The target is a bacterial carrier domain-containing protein.

Target sequence: MTEQDILTAVQDIFRDNFDDDTLVITRETCADDIEDWDSLEQINLLTAIEKKFNIKFKLSDVRGLKDVGDLLDLVARMV

Starting antibody Fv, with each chain numbered sequentially: VH: QVQLVQSGAEVKKPGASVKVSCKAFGYTFTDYSIHWVRQAPGQGLEWVGWIQPDSGGTNYAQKFQGRVTMTRDTSISTAYMELSRLRSDDTAVYYCARDSDSHFLDARLDYWGQGTMVTVSS VL: DIQMTQSPSSVSASVGDRVTIACRASQSINSLLNWYQQRPGKAPQLLIYAASTLQSGVPSRFSGSGSGTDFTLTINSLQPEDFATYYCQQFNTSLWTFGGGTKLEIK

Here is the predicted structure of the unmutated complex.
């Protein structure tokens, strides 16, 4: 599974969760870039990603993530 | 058997620093985060922060930013919390506790140290 | 920051009673809530995690319920050893917060 395949799936999850079919994410996208990306929505996003990729995150896996790039790298290590 | 054993009671003057230790037994120290929680006499529990022993990464409650430093020595399976510029309202029992580090939706503090009383008085 | 409010601050009850303790979050926390018991002079002990899952070794008379902002700890058939202060605690990916506690006293 390529990074682009992962990015495409994660972008679809972001679009669905933020109800914005035009949303574009990059490796540099972070919570400051998306107004509604608060701590509750972080939980929702991570849960949706687990379901999509059939993976499970520990708290230690996710508490150091700064941006989408870190998230993509994490998903890639677990699939 | 998982066990966290803390250093003994401390008496300090205002303006000093204190360093409390927490030695872990019965598990792989670097696999689980250590949290620090304090309790002033007659008061509730207050989260101070956590340290991730494998990386040394930390996160502190806003109230303690700039005064607390959490470190560890992985060779002796020991976590430390240092609190500087002590005030009388820092008088409390300081607990270390192990983060289960399970799934991110069900994390919890499953094992606790016995507590270390820190008294700050003039 | 998320604030956790427990009620009541104290409760008196008799052995055999059913006791209910409430915890309210200032915003939705899904089910990211734990309950701890602290007996006098002792360290806290985990009772319930993920709002409703009993920790191993915890008696079945303890139960937790709720999600979102409103959570409840229930003790069915109170026992003498249940004299303690009970704390709820929420967490997210960076911060952990305790409620103010509920002291349970025997009449």
């Amino acid at each position: 599974m390529t990074e682009q395949d992962i990015l495409t799936a994660v972008q679809d999850i972001f679009r669905d969760n933020f109800d914005d079919d035009t949303l574009v994410i990059t490796r540099e996208t972070c919570a400051d870039d998306i107004e509604d990306w608060d701590s509750l929505e972080q939980i929702n996003l991570l849960t949706a990603i687990e379901k999509k990729f059939n993976i499970k995150f520990k708290l230690s896996d996710v508490r150091g993530l700064k941006d989408v790039g870190d998230l993509l790298d994490l998903v890639a290590r677990m699939v | 058997q998982v066990q966290l054993v803390q250093s003994g009671a401390e008496v300090k003057k205002p303006g000093a620093s204190v360093k409390v230790s927490c030695k872990a037994f019965g598990y792989t120290f670097t696999d689980y985060s250590i949290h620090w929680v304090r309790q002033a006499p007659g008061q509730g529990l207050e989260w101070v922060g956590w340290i991730q022993p494998d990386s040394g990464g930390t996160n502190y409650a806003q109230k303690f930013q700039g005064r607390v430093t959490m470190t560890r020595d992985t060779s002796i399976s020991t976590a430390y919390m240092e609190l500087s510029r002590l005030r009388s309202d820092d008088t409390a029992v300081y607990y270390c506790a192990r983060d289960s580090d399970s799934h991110f939706l069900d994390a919890r503090l499953d094992y606790w140290g016995q507590g270390t009383m820190v008294t700050v008085s003039s | 920051d998320i604030q956790m409010t427990q009620s009541p601050s104290s409760v008196s009850a008799s052995v055999g009673d059913r006791v209910t303790i409430a915890c309210r979050a200032s915003q939705s926390i899904n089910s990211l809530l734990n309950w701890y018991q602290q007996r006098p002079g002792k360290a806290p002990q985990l009772l319930i995690y993920a709002a409703s899952t009993l920790q191993s070794g915890v008696p079945s008379r303890f139960s937790g319920s709720g999600s979102g902002t409103d959570f409840t700890l229930t003790i069915n058939s109170l026992q003498p050893e249940d004299f303690a202060t009970y704390y709820c605690q929420q967490f997210n990916t960076s911060l952990w917060t305790f409620g103010g506690g509920t002291k349970l006293e025997i009449k």

All structures and binding outcomes here are computed predictions, not measurements.

The first mutant combines heavy W50Y with light N92M. Heavy Trp50 rests against target Arg63, while light Asn92 only grazes target Ser39 and Leu59. The modelled interaction gets stronger, and this mutant becomes the baseline. Heavy Tyr50 keeps the arginine contact, and light Met92 lies against target Ser39, Leu40 and Ile43, although light Trp96 leaves target Leu59. Covering that largely nonpolar patch may explain the gain, but neither mutation is tested alone.

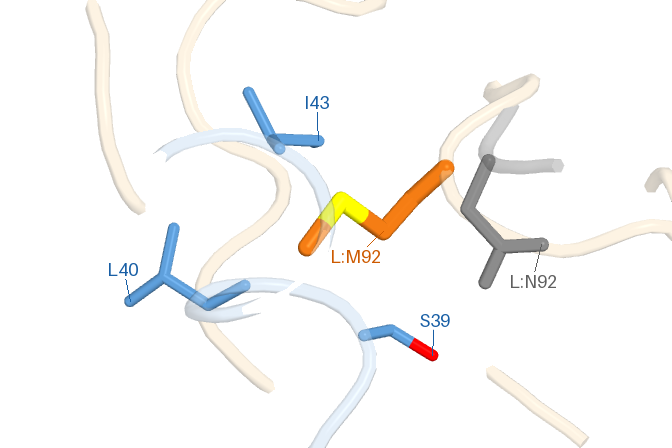
Light N92M beside target Ser39, Leu40 and Ile43, with the old side chain gray, the new one orange and the target blue. In every panel, a dashed line is a polar contact in that particular model; the discussion ignores those that don't recur across predictions.

Next comes heavy D101Q. The aspartate sits against target Lys58 and Ser60, hydrogen bonding to the Ser60 side chain and the backbone of Leu59 and Ser60. With glutamine, the modelled interaction is much weaker. The new side chain merely brushes the target, probably because its extra carbon carries the polar tip past its partners.

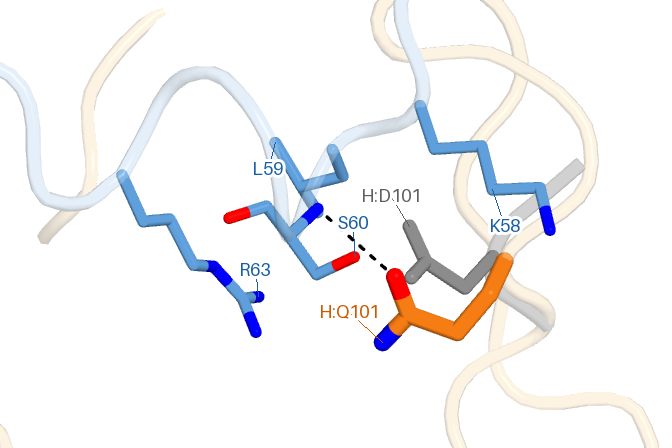
Heavy D101Q near target Lys58, Leu59 and Ser60.

Heavy D101N is then tried with light N30P and M92Y. Heavy Asp101 makes the bonds just described, light Asn30 skims target Leu40 and Ile43, and light Met92 covers both along with Ser39. Together they strengthen the modelled interaction, and all three are carried forward. Heavy Asn101 still bonds to target Ser60, suggesting that length matters more than charge here. Light Tyr92 keeps the packing and adds a hydrogen bond to the target Leu40 backbone, while light Pro30 makes little contact. Hydrogen bonds also form from heavy Tyr50 to target Arg63 and between the backbones of heavy Ser102 and target Leu59.

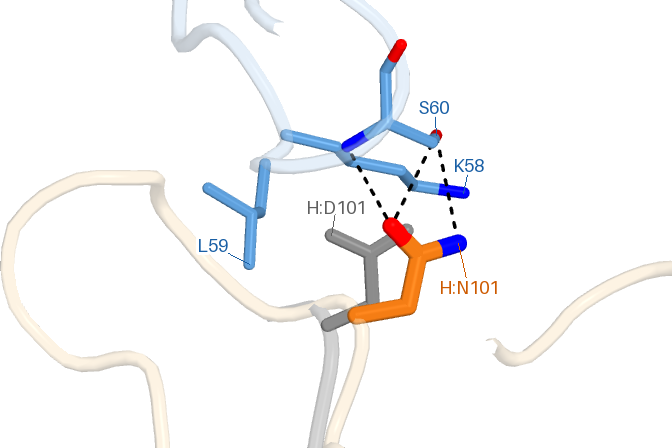
Heavy D101N with target Lys58, Leu59 and Ser60.

Heavy F104R replaces a ring that nestles among target Ile43, Leu46, Phe57, Leu59 and Val62, at a position whose backbone bonds to that of Phe57. The modelled interaction weakens sharply. No reliable binding arrangement emerges, likely because burying a charge among nonpolar side chains is costly.

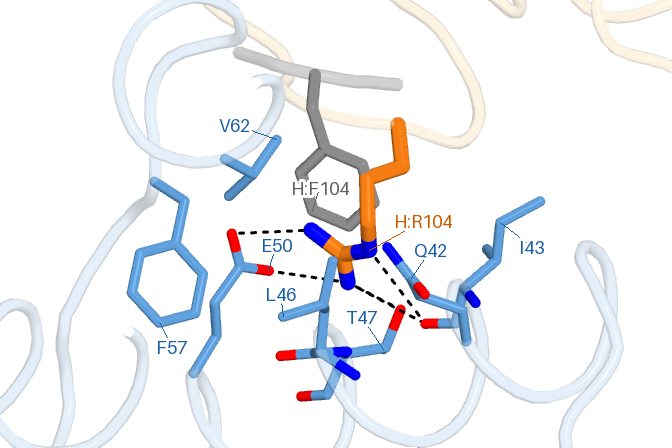
Heavy F104R among target Ile43, Leu46, Phe57 and Val62.

Another mutant joins heavy F104R to heavy N101S and S102V. Next to the phenylalanine's pocket, heavy Asn101 bonds to target Ser60, and heavy Ser102 to the target Leu59 backbone. The result is a far weaker modelled interaction. The antibody's placement is uncertain, and since the arginine alone has that effect, little can be learned about its companions.

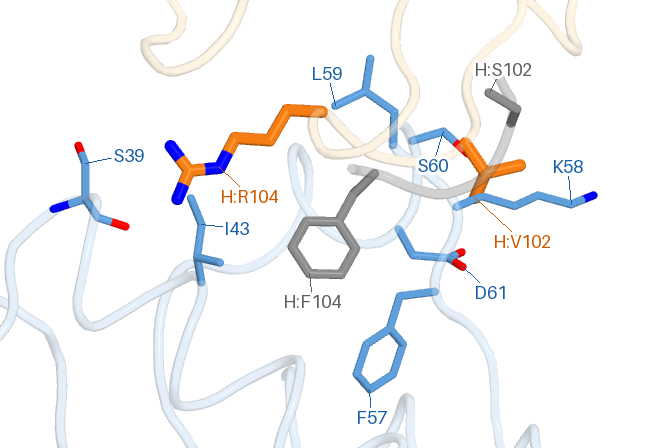
Heavy F104R and S102V, overlaid on the baseline pose, near target Ile43, Phe57 and Leu59.

Heavy D99A, heavy F104L and light Y92D change separate sites. Heavy Asp99 forms a salt bridge with target Arg63, heavy Phe104 fills the nonpolar pocket, and light Tyr92 covers the patch around target Leu40. The modelled interaction gets much weaker. Heavy Ala99 has no lasting contact, heavy Leu104 misses target Leu59 and Val62, and light Asp92 only grazes target Ser39. Light Pro30 and Leu32 pick up some packing, apparently too little to offset these losses.

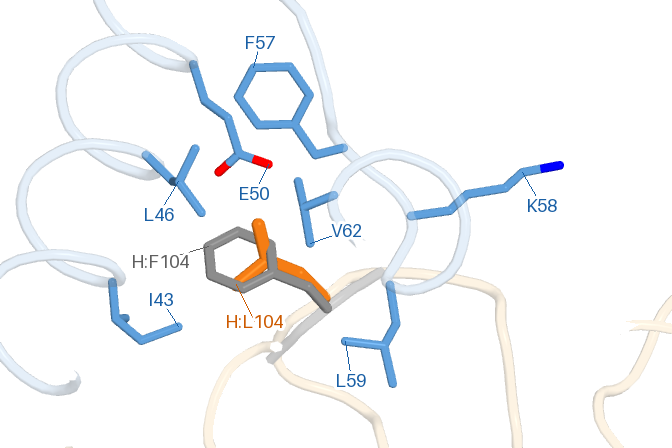
Heavy F104L among target Ile43, Leu46, Phe57, Leu59 and Val62.

Heavy H103K and A107E follow. The histidine hydrogen bonds to target Glu50 and leans on target Lys56, while the alanine touches target Leu59. This pair greatly weakens the modelled interaction, leaving no dependable pose. Plausibly, lysine is repelled by target Lys56, or glutamate is too large and charged to sit against a leucine.

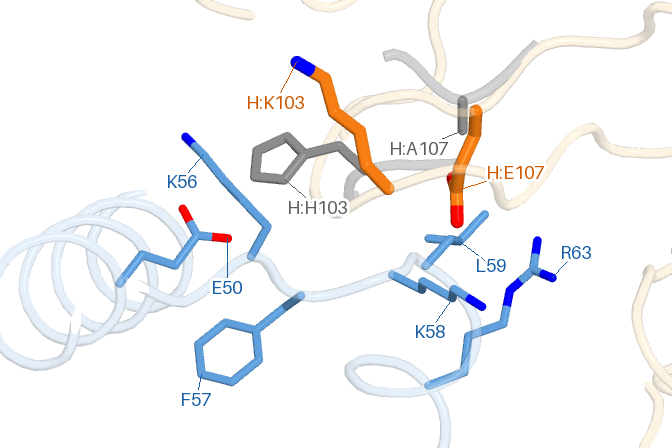
Heavy H103K and A107E, overlaid on the baseline pose, near target Glu50, Lys56 and Leu59.

In the light chain, P30F is paired with Y92I. The proline hardly reaches target Leu40, whereas the tyrosine covers that residue and bonds to its backbone. The modelled interaction stays about the same, so the baseline is kept. Both new side chains contact target Leu40 and Ile43, but the backbone bond disappears, as does the bond from heavy Tyr50 to target Arg63. Added nonpolar contact may balance the polar losses.

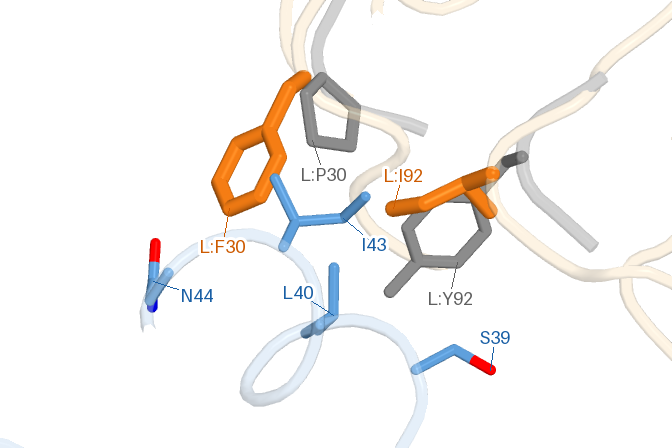
Light Y92I and P30F beside target Ser39, Leu40 and Ile43.

Heavy D99Q and light L32Y replace the salt bridge partner of target Arg63 and a leucine that skims target Ile43. Here the modelled interaction is far weaker. Neither new residue engages the target firmly, and target Arg63 trades heavy Tyr50 and Gln52 for heavy Thr30 and Asp54. The missing negative charge may have held the arginine in place, though the light mutation could also contribute.

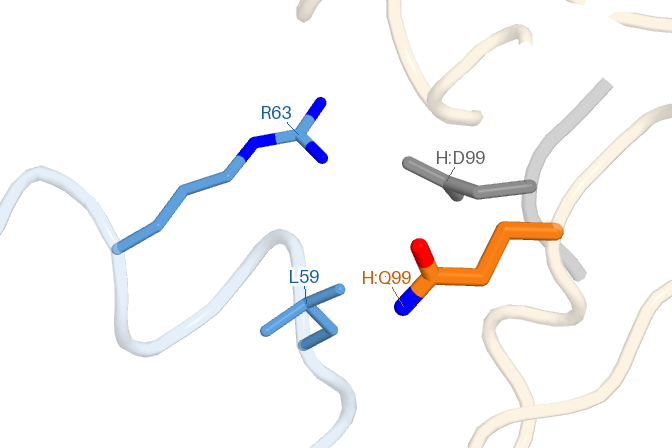
Heavy D99Q with target Leu59 and Arg63.

Heavy F104I puts a branched nonpolar side chain where the ring meets target Ile43, Leu46, Phe57, Leu59 and Val62. The modelled interaction becomes much weaker. Isoleucine keeps the backbone bond and most neighbors but loses target Ile43, and heavy Leu105 shifts from that residue to target Thr47. Nonpolar character alone seems insufficient, and the pocket probably needs the ring's reach and flat shape.

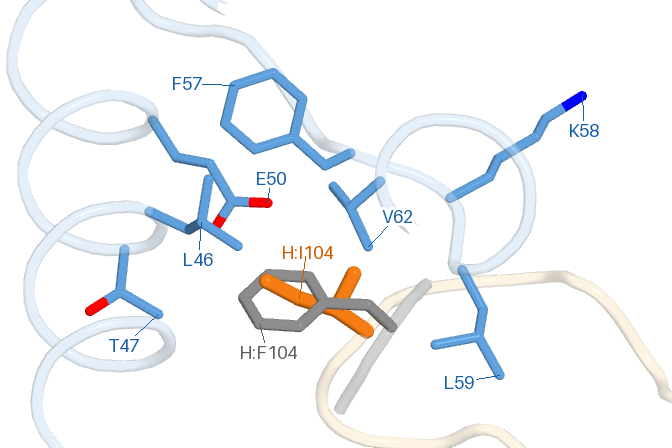
Heavy F104I among target Leu46, Phe57, Leu59 and Val62.

Heavy Y50W and N101D restore starting residues where tyrosine bonds to target Arg63 and asparagine to target Ser60. The modelled interaction gets weaker. Tryptophan still lies against the arginine but makes no hydrogen bond to it. Aspartate keeps the bonds to the serine and adds one to the target Leu59 backbone, yet heavy Ser102 loses its own bond there and heavy Gln52 leaves the arginine. Either mutation could be responsible.

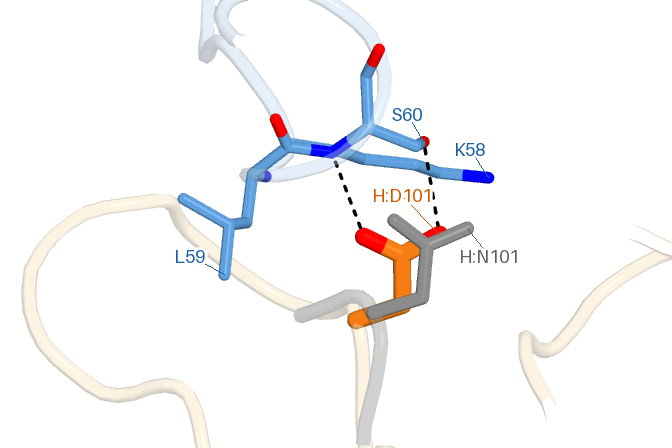
Heavy N101D beside target Lys58, Leu59 and Ser60.

Heavy L105N and light L32I both concern target Ile43, which the heavy leucine presses against and the light one only brushes. A much weaker modelled interaction results. Both replacements make only glancing contact, and heavy Tyr50 and light Tyr92 lose their hydrogen bonds to the target. A polar amide is probably a poor cover for the target's isoleucine, although its effect is not isolated.

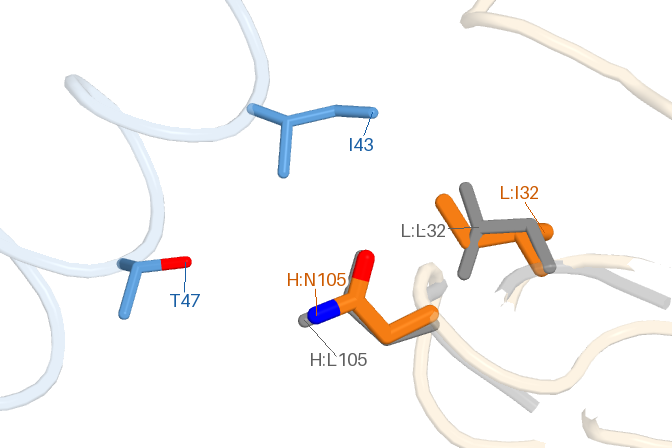
Heavy L105N and light L32I near target Ile43 and Thr47.

Heavy N101Q, H103Y and A107L enlarge residues that contact target Ser60, Glu50 and Leu59, respectively. The modelled interaction weakens greatly, and the antibody cannot be placed with confidence. Crowding is a reasonable guess, but glutamine at heavy position 101 is already unfavorable by itself.

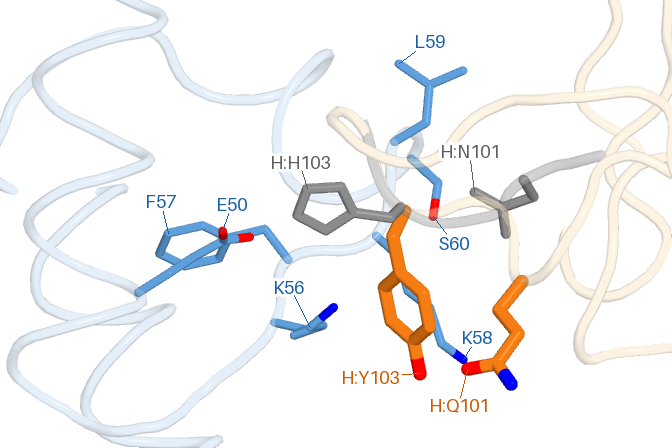
Heavy H103Y and N101Q with target Glu50, Lys56, Lys58 and Ser60.

Heavy H35D changes a CDR-H1 histidine that lies just within reach of target Arg63. The modelled interaction gets stronger, making this the new baseline. Heavy Asp35 takes over the salt bridge from heavy Asp99, which now rests on target Leu59, as does light Trp96. Heavy Gln52 gains a bond to the target Ser60 backbone, while heavy Tyr50 loses its hydrogen bond and heavy Phe104 its contact with target Leu59. The new site may simply offer the arginine a better placed negative charge.

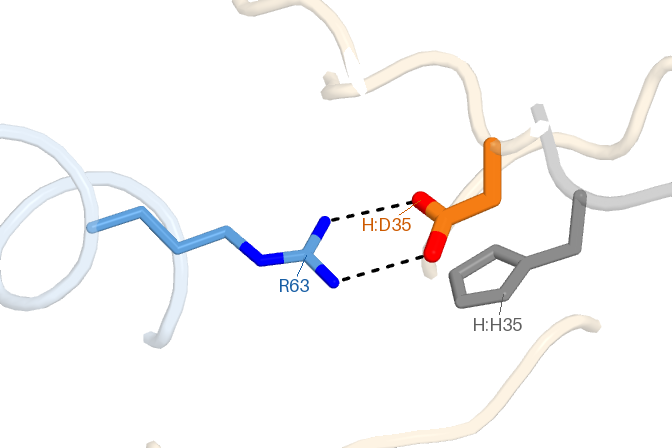
Heavy H35D beside target Arg63.

On this baseline, heavy F104R replaces a ring touching target Ile43, Leu46, Phe57 and Val62. The modelled interaction is again far weaker, with no trustworthy pose. The relocated salt bridge apparently cannot compensate for a charge in the pocket.

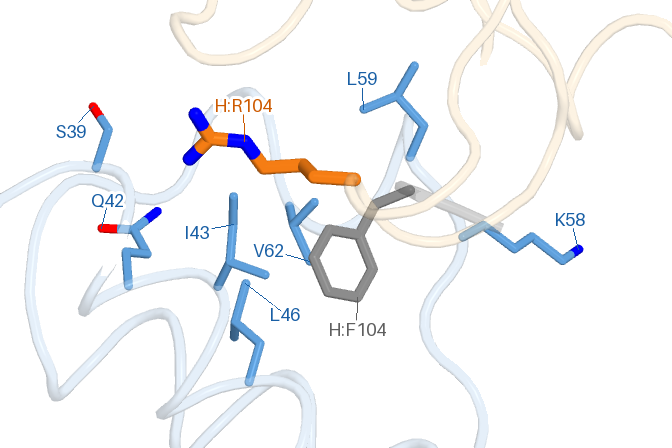
Heavy F104R near target Ile43, Leu46, Leu59 and Val62.

The best design overall carries heavy H35D, W50Y and D101N with light N30P and N92Y. Its modelled interaction is much stronger than that of the starting antibody, and its interface is predicted with confidence.

Final sequence: VH: QVQLVQSGAEVKKPGASVKVSCKAFGYTFTDYSIDWVRQAPGQGLEWVGYIQPDSGGTNYAQKFQGRVTMTRDTSISTAYMELSRLRSDDTAVYYCARDSNSHFLDARLDYWGQGTMVTVSS VL: DIQMTQSPSSVSASVGDRVTIACRASQSIPSLLNWYQQRPGKAPQLLIYAASTLQSGVPSRFSGSGSGTDFTLTINSLQPEDFATYYCQQFYTSLWTFGGGTKLEIK

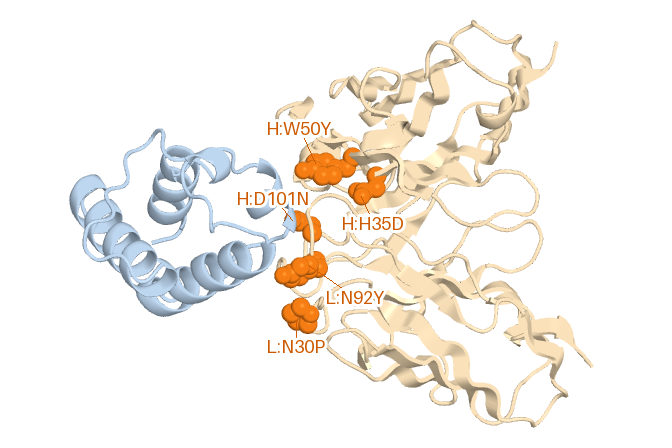
The final complex, with the target pale blue, the antibody pale orange and side chains that differ from the start as orange spheres.

The predictions favor a nonpolar core built on heavy Phe104, whose ring meets target Ile43, Leu46, Phe57 and Val62. Beside it, heavy Leu105 covers target Ile43, and heavy Ala107 and light Trp96 cover target Leu59. Light position 92 appears to want a sizable nonpolar or aromatic side chain near target Leu40, with tyrosine adding a hydrogen bond.

Around that core, they favor an aspartate at heavy position 35 for target Arg63, supported by heavy Ser33, Tyr50 and Gln52. A short polar residue at heavy position 101 suits target Ser60, and heavy His103 pairs with target Glu50.

The clearest things to avoid are arginine or isoleucine at heavy position 104 and glutamine at heavy position 101. Removing heavy Asp99, making heavy position 105 polar, or adding bulk or charge at heavy positions 103 and 107 also looks unfavorable, though that evidence comes only from combined mutations.